Designing a minibinder for grass Elicitor-responsive protein 1

How does a small helical protein grip a surface where oily side chains lie among charged ones? Covering the oily groups is usually profitable, but taking water away from a nearby charge is costly unless it finds a partner. This site on Elicitor-responsive protein 1, from Poaceae, poses that problem across several strands and their adjoining loops.

The target sequence is: MAGSGVLEVHLVDAKGLTGNDFLGEIGKIDPYVVVQYRSQERKSSVARDQGKNPSWNEVFKFQINSTAATGQHKLFLRLMDHDTFSRDDFLGEATINVTDLISLGMEHGTWEMSESKHRVVLADKTYHGEIRVSLTFTASAKAQDHAEQVGGWAHSFRQ

The starting binder, 64 residues long, is: QFTFEDFLNGDYDDDEELYRKFEEYIYDNPEKARGRDRKNPNTYYQFFLEFRRAKLEYEDYREQ

Structure prediction before any mutation:
């Protein structure tokens, strides 16, 4: 069923991140997160001087204009190490399946995945660290209006 | 031979399958990995991420 709405990602913090191996763990990383849904990306601020346990407390919003009726919907949280003098390095990535969140939000108007920890997977496929987020999906009023033309009843309770 | 169009048009259940299909494409087209250090996991994984981005953009384009 095609529909639309807004996926809201509350990026809280991460813990236990690893540094660059060839730099000998010089002890400093300045992490940021690229939050990606499909082709949409949002970048967090750089967590400077917080080491391997950064905190962001930032909210990102993604417009969901179409739900492929058969695909899985995934949110990628890609941790990067910002470096002023060289290319930013990949620190790891967490992946969250948001298919059920979107489906339940379409059905009920809004749905939340409460704050939880997600494993960070490194490039070598090992796990190291975790990232904490909460998620909310809110269905569009236009998409909900189209559903009610088919047989909706729920919006009368919200007036 | 597994082409880039085959990779883009495939329907994959998870990222593990997507990664295997990326590797299948590189196996069939090794010149596409020229200049990529396949023994450095960080560098090679970032190369895979380029393919994932392309796949996601292709899927979004097709759905418009």
């Amino acid at each position: 069923m095609a529909g639309s709405g807004v996926l809201e990602v509350h990026l809280v913090d991460a813990k236990g991140l690893t540094g660059n191996d060839f730099l000998g763990e010089i002890g400093k990383i300045d992490p940021y997160v690229v939050v990606q849904y499909r082709s949409q990306e949002r970048k967090s601020s750089v967590a400077r001087d917080q080491g391997k346990n950064p905190s962001w407390n930032e909210v990102f919003k993604f417009q969901i204009n179409s739900t492929a009726a058969t695909g899985q919907h995934k949110l990628f949280l890609r941790l990067m190490d910002h470096d002023t003098f060289s290319r930013d390095d990949f620190l790891g990535e967490a992946t969250i399946n948001v298919t059920d969140l979107i489906s339940l939000g379409m059905e009920h108007g809004t749905w939340e995945m409460s704050e939880s920890k997600h494993r960070v997977v490194l490039a070598d496929k090992t796990y190291h660290g975790e990232i904490r987020v909460s998620l909310t999906f809110t269905a569009s009023a236009k998409a909900q209006d189209h559903a009610e033309q088919v047989g909706g009843w729920a919006h009368s309770f919200r007036q | 031979q597994f082409t880039f169009e085959d990779f883009l048009n495939g329907d994959y259940d998870d990222d593990e399958e997507l990664y295997r299909k990326f590797e299948e494409y590189i196996y069939d087209n090794p010149e596409k990995a020229r200049g990529r250090d396949r023994k450095n996991p960080n560098t090679y994984y970032q190369f895979f991420l380029e393919f994932r981005r392309a796949k996601l953009e292709y899927e979004d384009y097709r759905e418009q």

All structures and outcomes here are computed rather than measured, so every verdict on binding is a prediction. Each mutant is made from, and compared with, the best design so far, called the reference.

What happens with Phe47Leu, in the binder's third helix?

Prediction: The calculation strongly disfavors it. Phe47 has no lasting contact with the target, yet the mutant cannot be placed reliably. Contacts do not explain this, though the ring may support the binder's own fold.

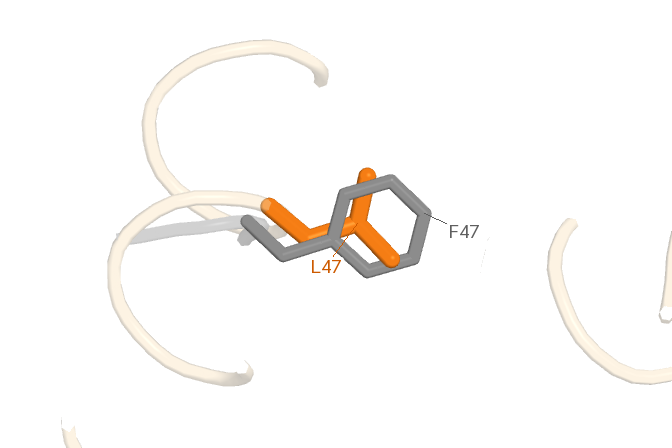
Phe47Leu overlaid on the reference pose, with the old side chain gray and the new one orange; target residues, blue in close-ups, are too distant to appear here. These views use one predicted model apiece and draw its polar contacts as dashes; some don't hold up in repeat predictions, and the text doesn't count them.

What about Asp15Leu+Gln46Glu, in the second and third helices?

Prediction: The pair is heavily disfavored, and its pose is uncertain. In the reference, Asp15 rests against target Phe76 and Gln46 against target Phe90. A charge beside the Phe90 ring could be costly, but either edit may be responsible.

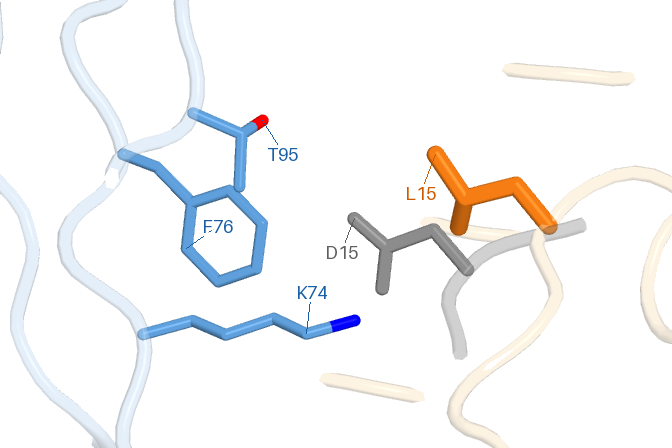
Asp15Leu overlaid on the reference pose, near target Lys74, Phe76 and Thr95.

Does moving a side-chain branch matter, as in Leu49Ile in the third helix?

Prediction: The edit is favored, and this mutant becomes the reference. Leucine touches target Phe90, while isoleucine touches both Phe90 and Arg78. With size and oiliness unchanged, shape probably accounts for the gain.

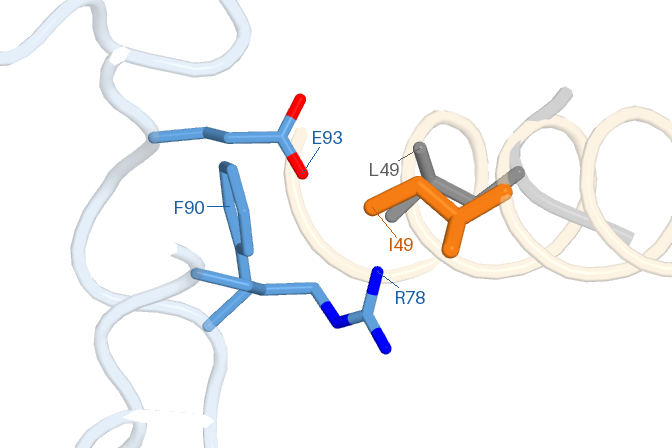
Leu49Ile with target Arg78, Phe90 and Glu93.

How does Asp15Ser+Ile49Lys+Arg52Leu fare?

Prediction: It is strongly disfavored, with no dependable pose. In the reference, Asp15 forms a salt bridge with target Lys74, and Arg52 forms one with target Glu93. The mutant removes both binder charges and puts a lysine where it could repel target Arg78. Any of these changes might contribute.

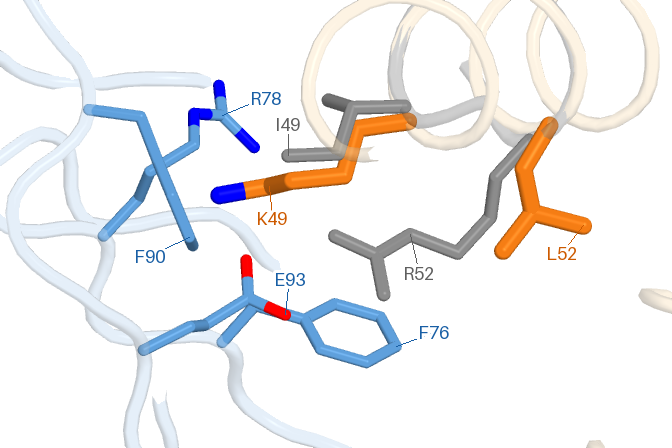
Arg52Leu and Ile49Lys overlaid on the reference pose, with target Phe76, Arg78, Phe90 and Glu93.

What does an aromatic ring do farther along the third helix, in Leu56Phe?

Prediction: The calculation favors it, and Phe56 is carried forward. Leucine meets only target Arg38, whereas the ring also reaches Ser39 and Phe76, plausibly filling the space between loop and strand. Target Arg38 also switches its salt bridge from binder Glu63 to Glu59.

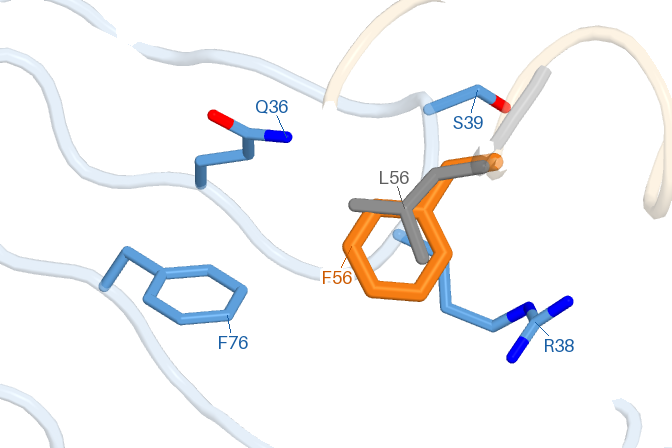
Leu56Phe with target Gln36, Arg38, Ser39 and Phe76.

Where does Asn42Ser+Lys55Arg+Phe56Leu, all in the third helix, leave us?

Prediction: This mutant is disfavored. Asn42 lies against target Phe90 and hydrogen-bonds to its backbone, while the shorter serine only grazes it. Leu56 gives up target Ser39 and Phe76, and position 55 stays out of contact. Binder Pro41 gains target Ala123 and Glu63 regains its salt bridge, evidently without compensating.

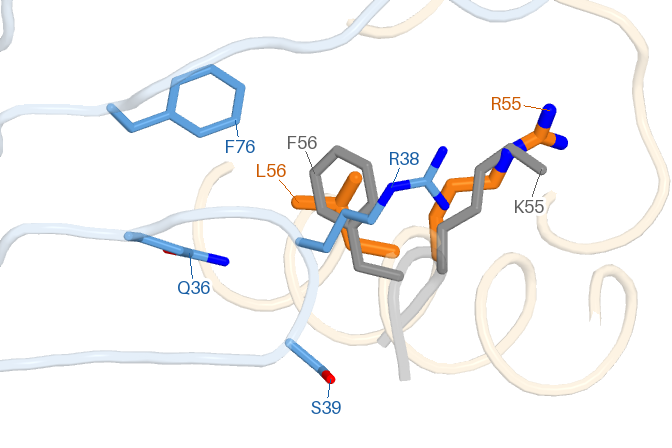
Phe56Leu and Lys55Arg with target Gln36, Arg38, Ser39 and Phe76.

What if a long, charged side chain in mid-helix becomes short and polar, through Arg53Thr?

Prediction: The edit is sharply disfavored, and the model finds no convincing placement. Arg53 sits near the like charge of target Arg78 but pairs with target Glu41. This reference may depend on that salt bridge.

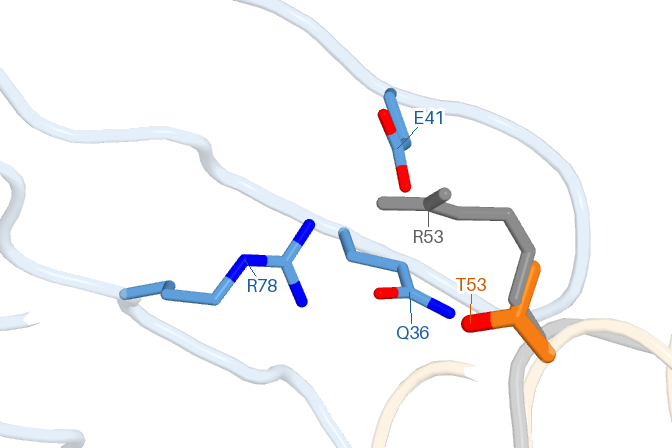
Arg53Thr overlaid on the reference pose, with target Gln36, Glu41 and Arg78.

What do you expect from Asn42Ser+Phe56Leu+Glu63Gln?

Prediction: The calculation disfavors it. Again Ser42 loses the backbone hydrogen bond to target Phe90, and Leu56 keeps only Arg38. Gln63, at the helix end, merely brushes target Arg38 and Ser66, where glutamate has no steady partner.

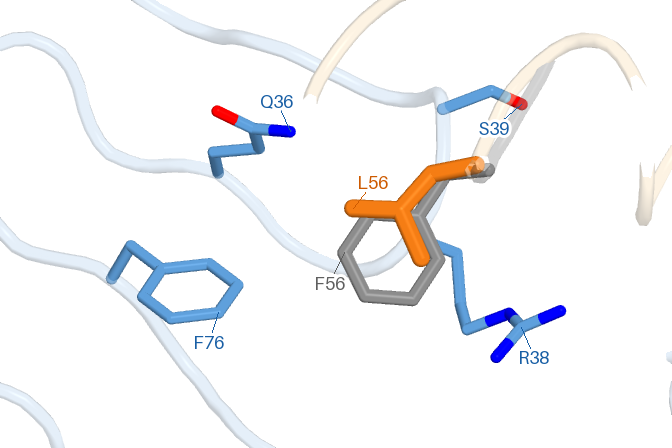
Phe56Leu with target Gln36, Arg38, Ser39 and Phe76.

And Tyr19Phe+Phe56Met, spanning the second and third helices?

Prediction: The pair is disfavored. Met56 retains target Arg38 and Phe76 but misses Ser39, and position 19 loses its faint touch on target Lys125. A flexible chain may fill the space less well than a ring, although the two effects cannot be separated.

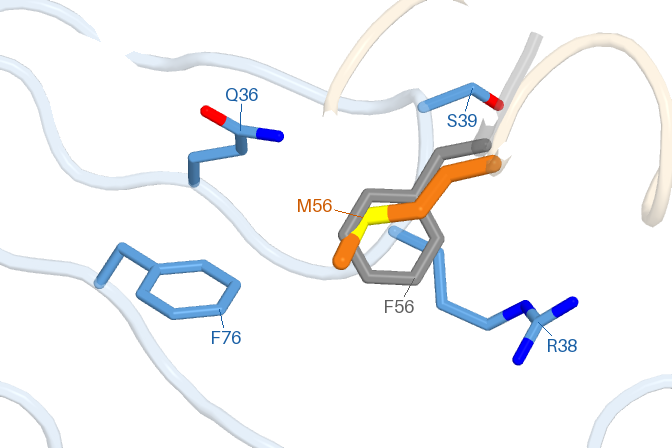
Phe56Met with target Gln36, Arg38, Ser39 and Phe76.

What comes of trading an amide for a thioether, in Gln46Met?

Prediction: It is disfavored by a wide margin. Gln46 leans on target Phe90, and the mutant has no trustworthy pose to compare. Methionine ordinarily suits an aromatic neighbor, so the contacts offer no explanation.

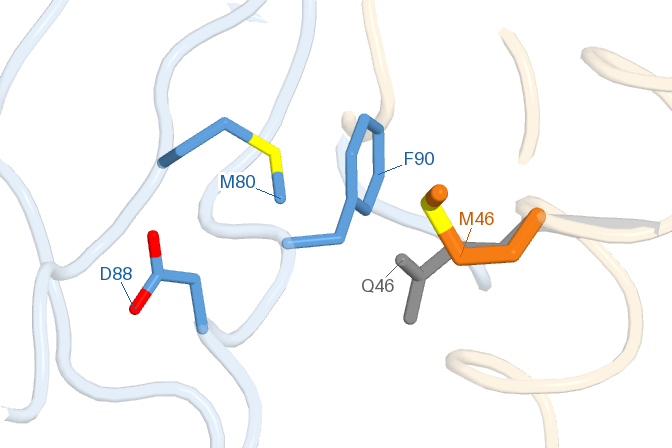
Gln46Met overlaid on the reference pose, with target Met80, Asp88 and Phe90.

What does one added hydroxyl do, in Phe56Tyr?

Prediction: The calculation strongly disfavors it and cannot settle on a pose. Phe56 fits among target Arg38, Ser39 and Phe76, where a hydroxyl may lack room or a hydrogen-bond partner.

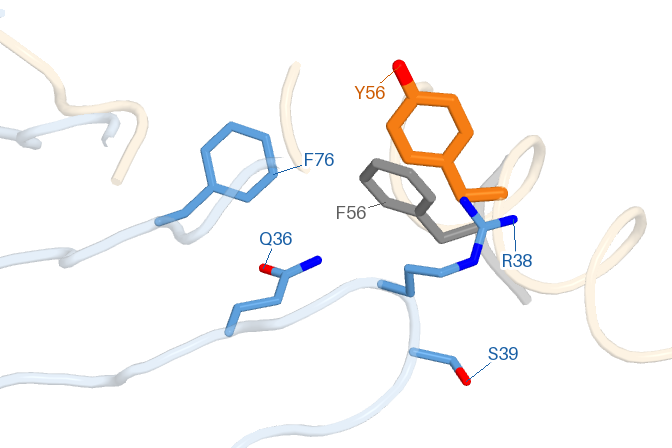
Phe56Tyr overlaid on the reference pose, with target Gln36, Arg38, Ser39 and Phe76.

How about a negative charge there, with Phe56Asp?

Prediction: This too is heavily disfavored, with no reliable placement. Aspartate could in principle pair with target Arg38, but it lacks the broad nonpolar face that this spot appears to prefer.

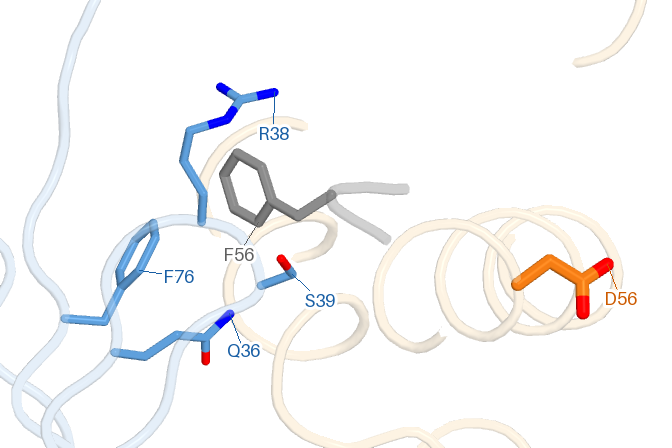
Phe56Asp overlaid on the reference pose, with target Gln36, Arg38, Ser39 and Phe76.

What happens with Phe2Met+Gln46Met, which includes a loop position near the binder's N-terminus?

Prediction: The pair is favored, and both edits enter the reference. Met46 keeps glutamine's contact with target Phe90 and adds Arg78 and Met80, a plausible setting for a flexible nonpolar chain. Since Gln46Met alone is strongly disfavored, Phe2Met matters here. Contacts do not show why, as neither residue at position 2 steadily touches the target.

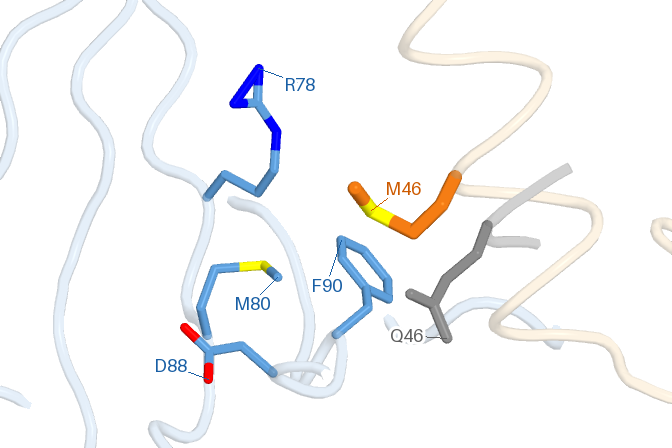
Gln46Met with target Arg78, Met80, Asp88 and Phe90.

Does removing a side chain from a binder loop matter, as in Arg34Gly?

Prediction: The calculation is essentially indifferent, and the reference keeps Arg34. Neither arginine nor glycine engages the target from this position.

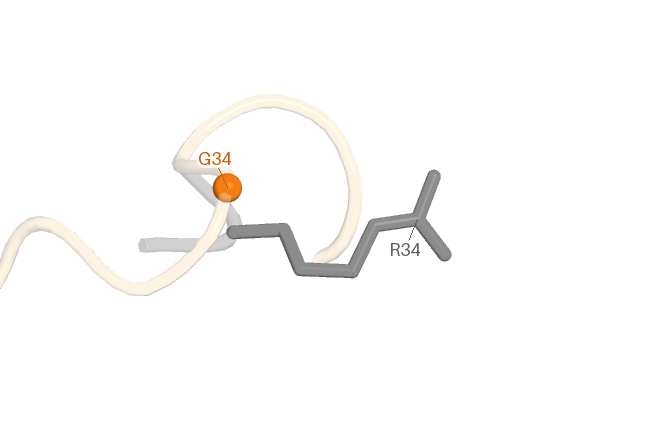
Arg34Gly, with no target residue near enough to draw.

What would you guess for Arg53Thr+Glu57Ala+Arg62Ile, which removes three charges from the third helix?

Prediction: The calculation favors this mutant, which becomes the reference. Thr53 gives up the salt bridge to target Glu41, but escapes the like charge of Arg78, hydrogen-bonds to Gln36 and nestles against Ser39. Position 57 still only skims target Ser39, and position 62 remains out of contact. Meanwhile, binder Ile49 loses target Phe90, and Asp60 loses its hydrogen bonds to Ser39. Arg53Thr alone is strongly disfavored in an earlier reference, so its value seems to depend on the surrounding sequence.

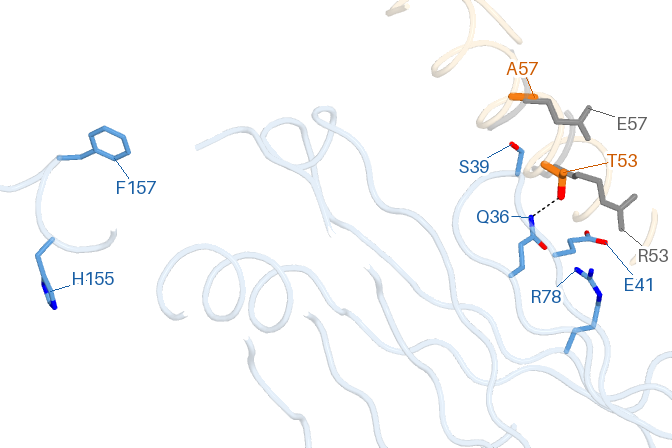
Arg53Thr and Glu57Ala with target residues including Gln36, Ser39, Glu41 and Arg78.

What if an oily side chain becomes acidic, in Ile49Glu?

Prediction: The edit is disfavored. Glu49 keeps isoleucine's contact with target Arg78 and adds a salt bridge to it, but also approaches target Glu41. That repulsion and the cost of shedding water may outweigh the gains, which include a hydrogen bond from binder Tyr45 to target Glu93.

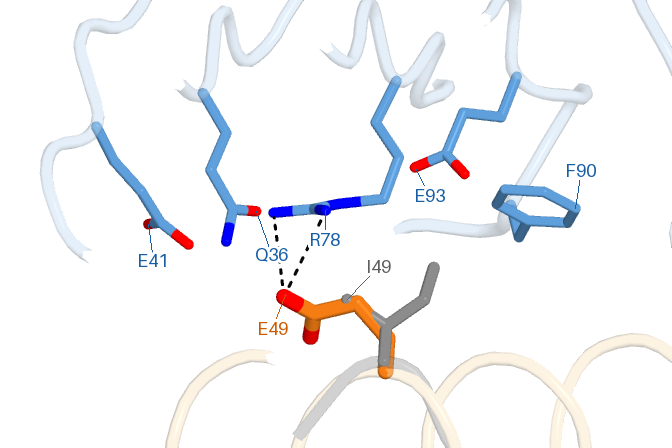
Ile49Glu with target Gln36, Glu41, Arg78, Phe90 and Glu93.

And if a charged side chain one turn along becomes aromatic, in Arg52Phe?

Prediction: The mutant is strongly disfavored. The ring keeps arginine's contact with target Phe76, adds Gln36 and removes a like charge beside Arg78. However, the salt bridge to Glu93 disappears, likely a major cost. The effects also spread: binder Asn42 loses its hydrogen bond to target Asp89, Thr53 its packing against Ser39, and Phe56 its contact with Phe76.

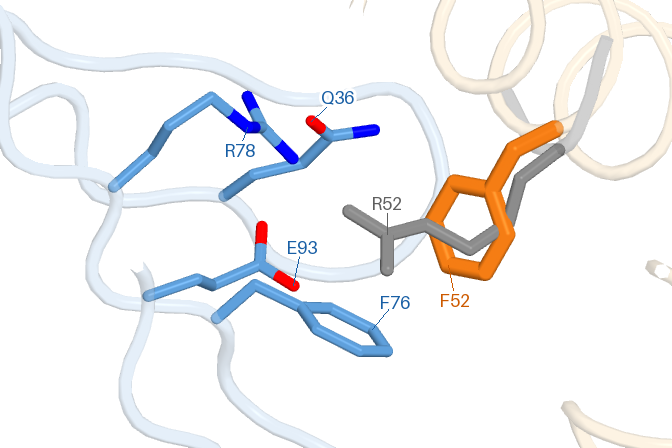
Arg52Phe with target Gln36, Phe76, Arg78 and Glu93.

What does restoring a starting residue do, with Met46Gln?

Prediction: The calculation disfavors it. Glutamine holds on to target Phe90 but loses Arg78 and Met80. This single edit shows that methionine contributes in the present reference, probably through its wider packing.

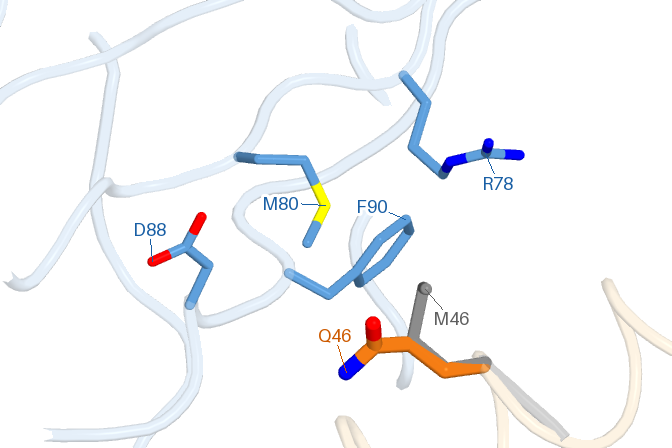
Met46Gln with target Arg78, Met80, Asp88 and Phe90.

The best design overall is therefore Phe2Met+Gln46Met+Leu49Ile+Arg53Thr+Leu56Phe+Glu57Ala+Arg62Ile, which the calculation strongly favors over the start and places with confidence.

Its sequence is: QMTFEDFLNGDYDDDEELYRKFEEYIYDNPEKARGRDRKNPNTYYMFFIEFRTAKFAYEDYIEQ

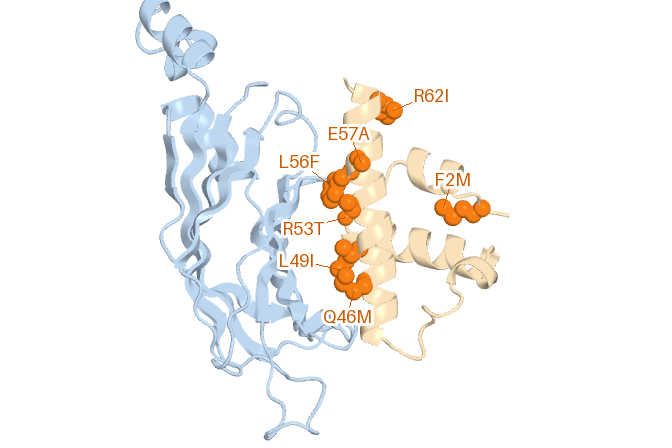
The whole final complex, with the target pale blue, the binder pale orange and side chains that differ from the start as orange spheres.

So what does this target want? The predictions favor one main helix carrying well-fitted nonpolar side chains: Met46 against target Arg78, Met80 and Phe90, Ile49 against Arg78, and Phe56 between Arg38 and Phe76. Binder Tyr45, never varied, covers target Phe90 and Ala123.

Around these they favor matched polar partners, most clearly binder Arg52 with target Glu93. In the final model, binder Asn42 also hydrogen-bonds to target Asp89 and the Phe90 backbone, and Thr53 to target Gln36. Binder Asp15 pairs with target Lys74, and binder Glu59 and Asp60 with target Arg38.

The predictions argue against glutamate at binder position 49, phenylalanine at 52, and tyrosine or aspartate at 56, and also against shrinking Phe47 to leucine, although it makes no steady target contact. Met46 and Thr53 appear in favored designs only alongside other edits, so neither should be expected to help when transplanted alone.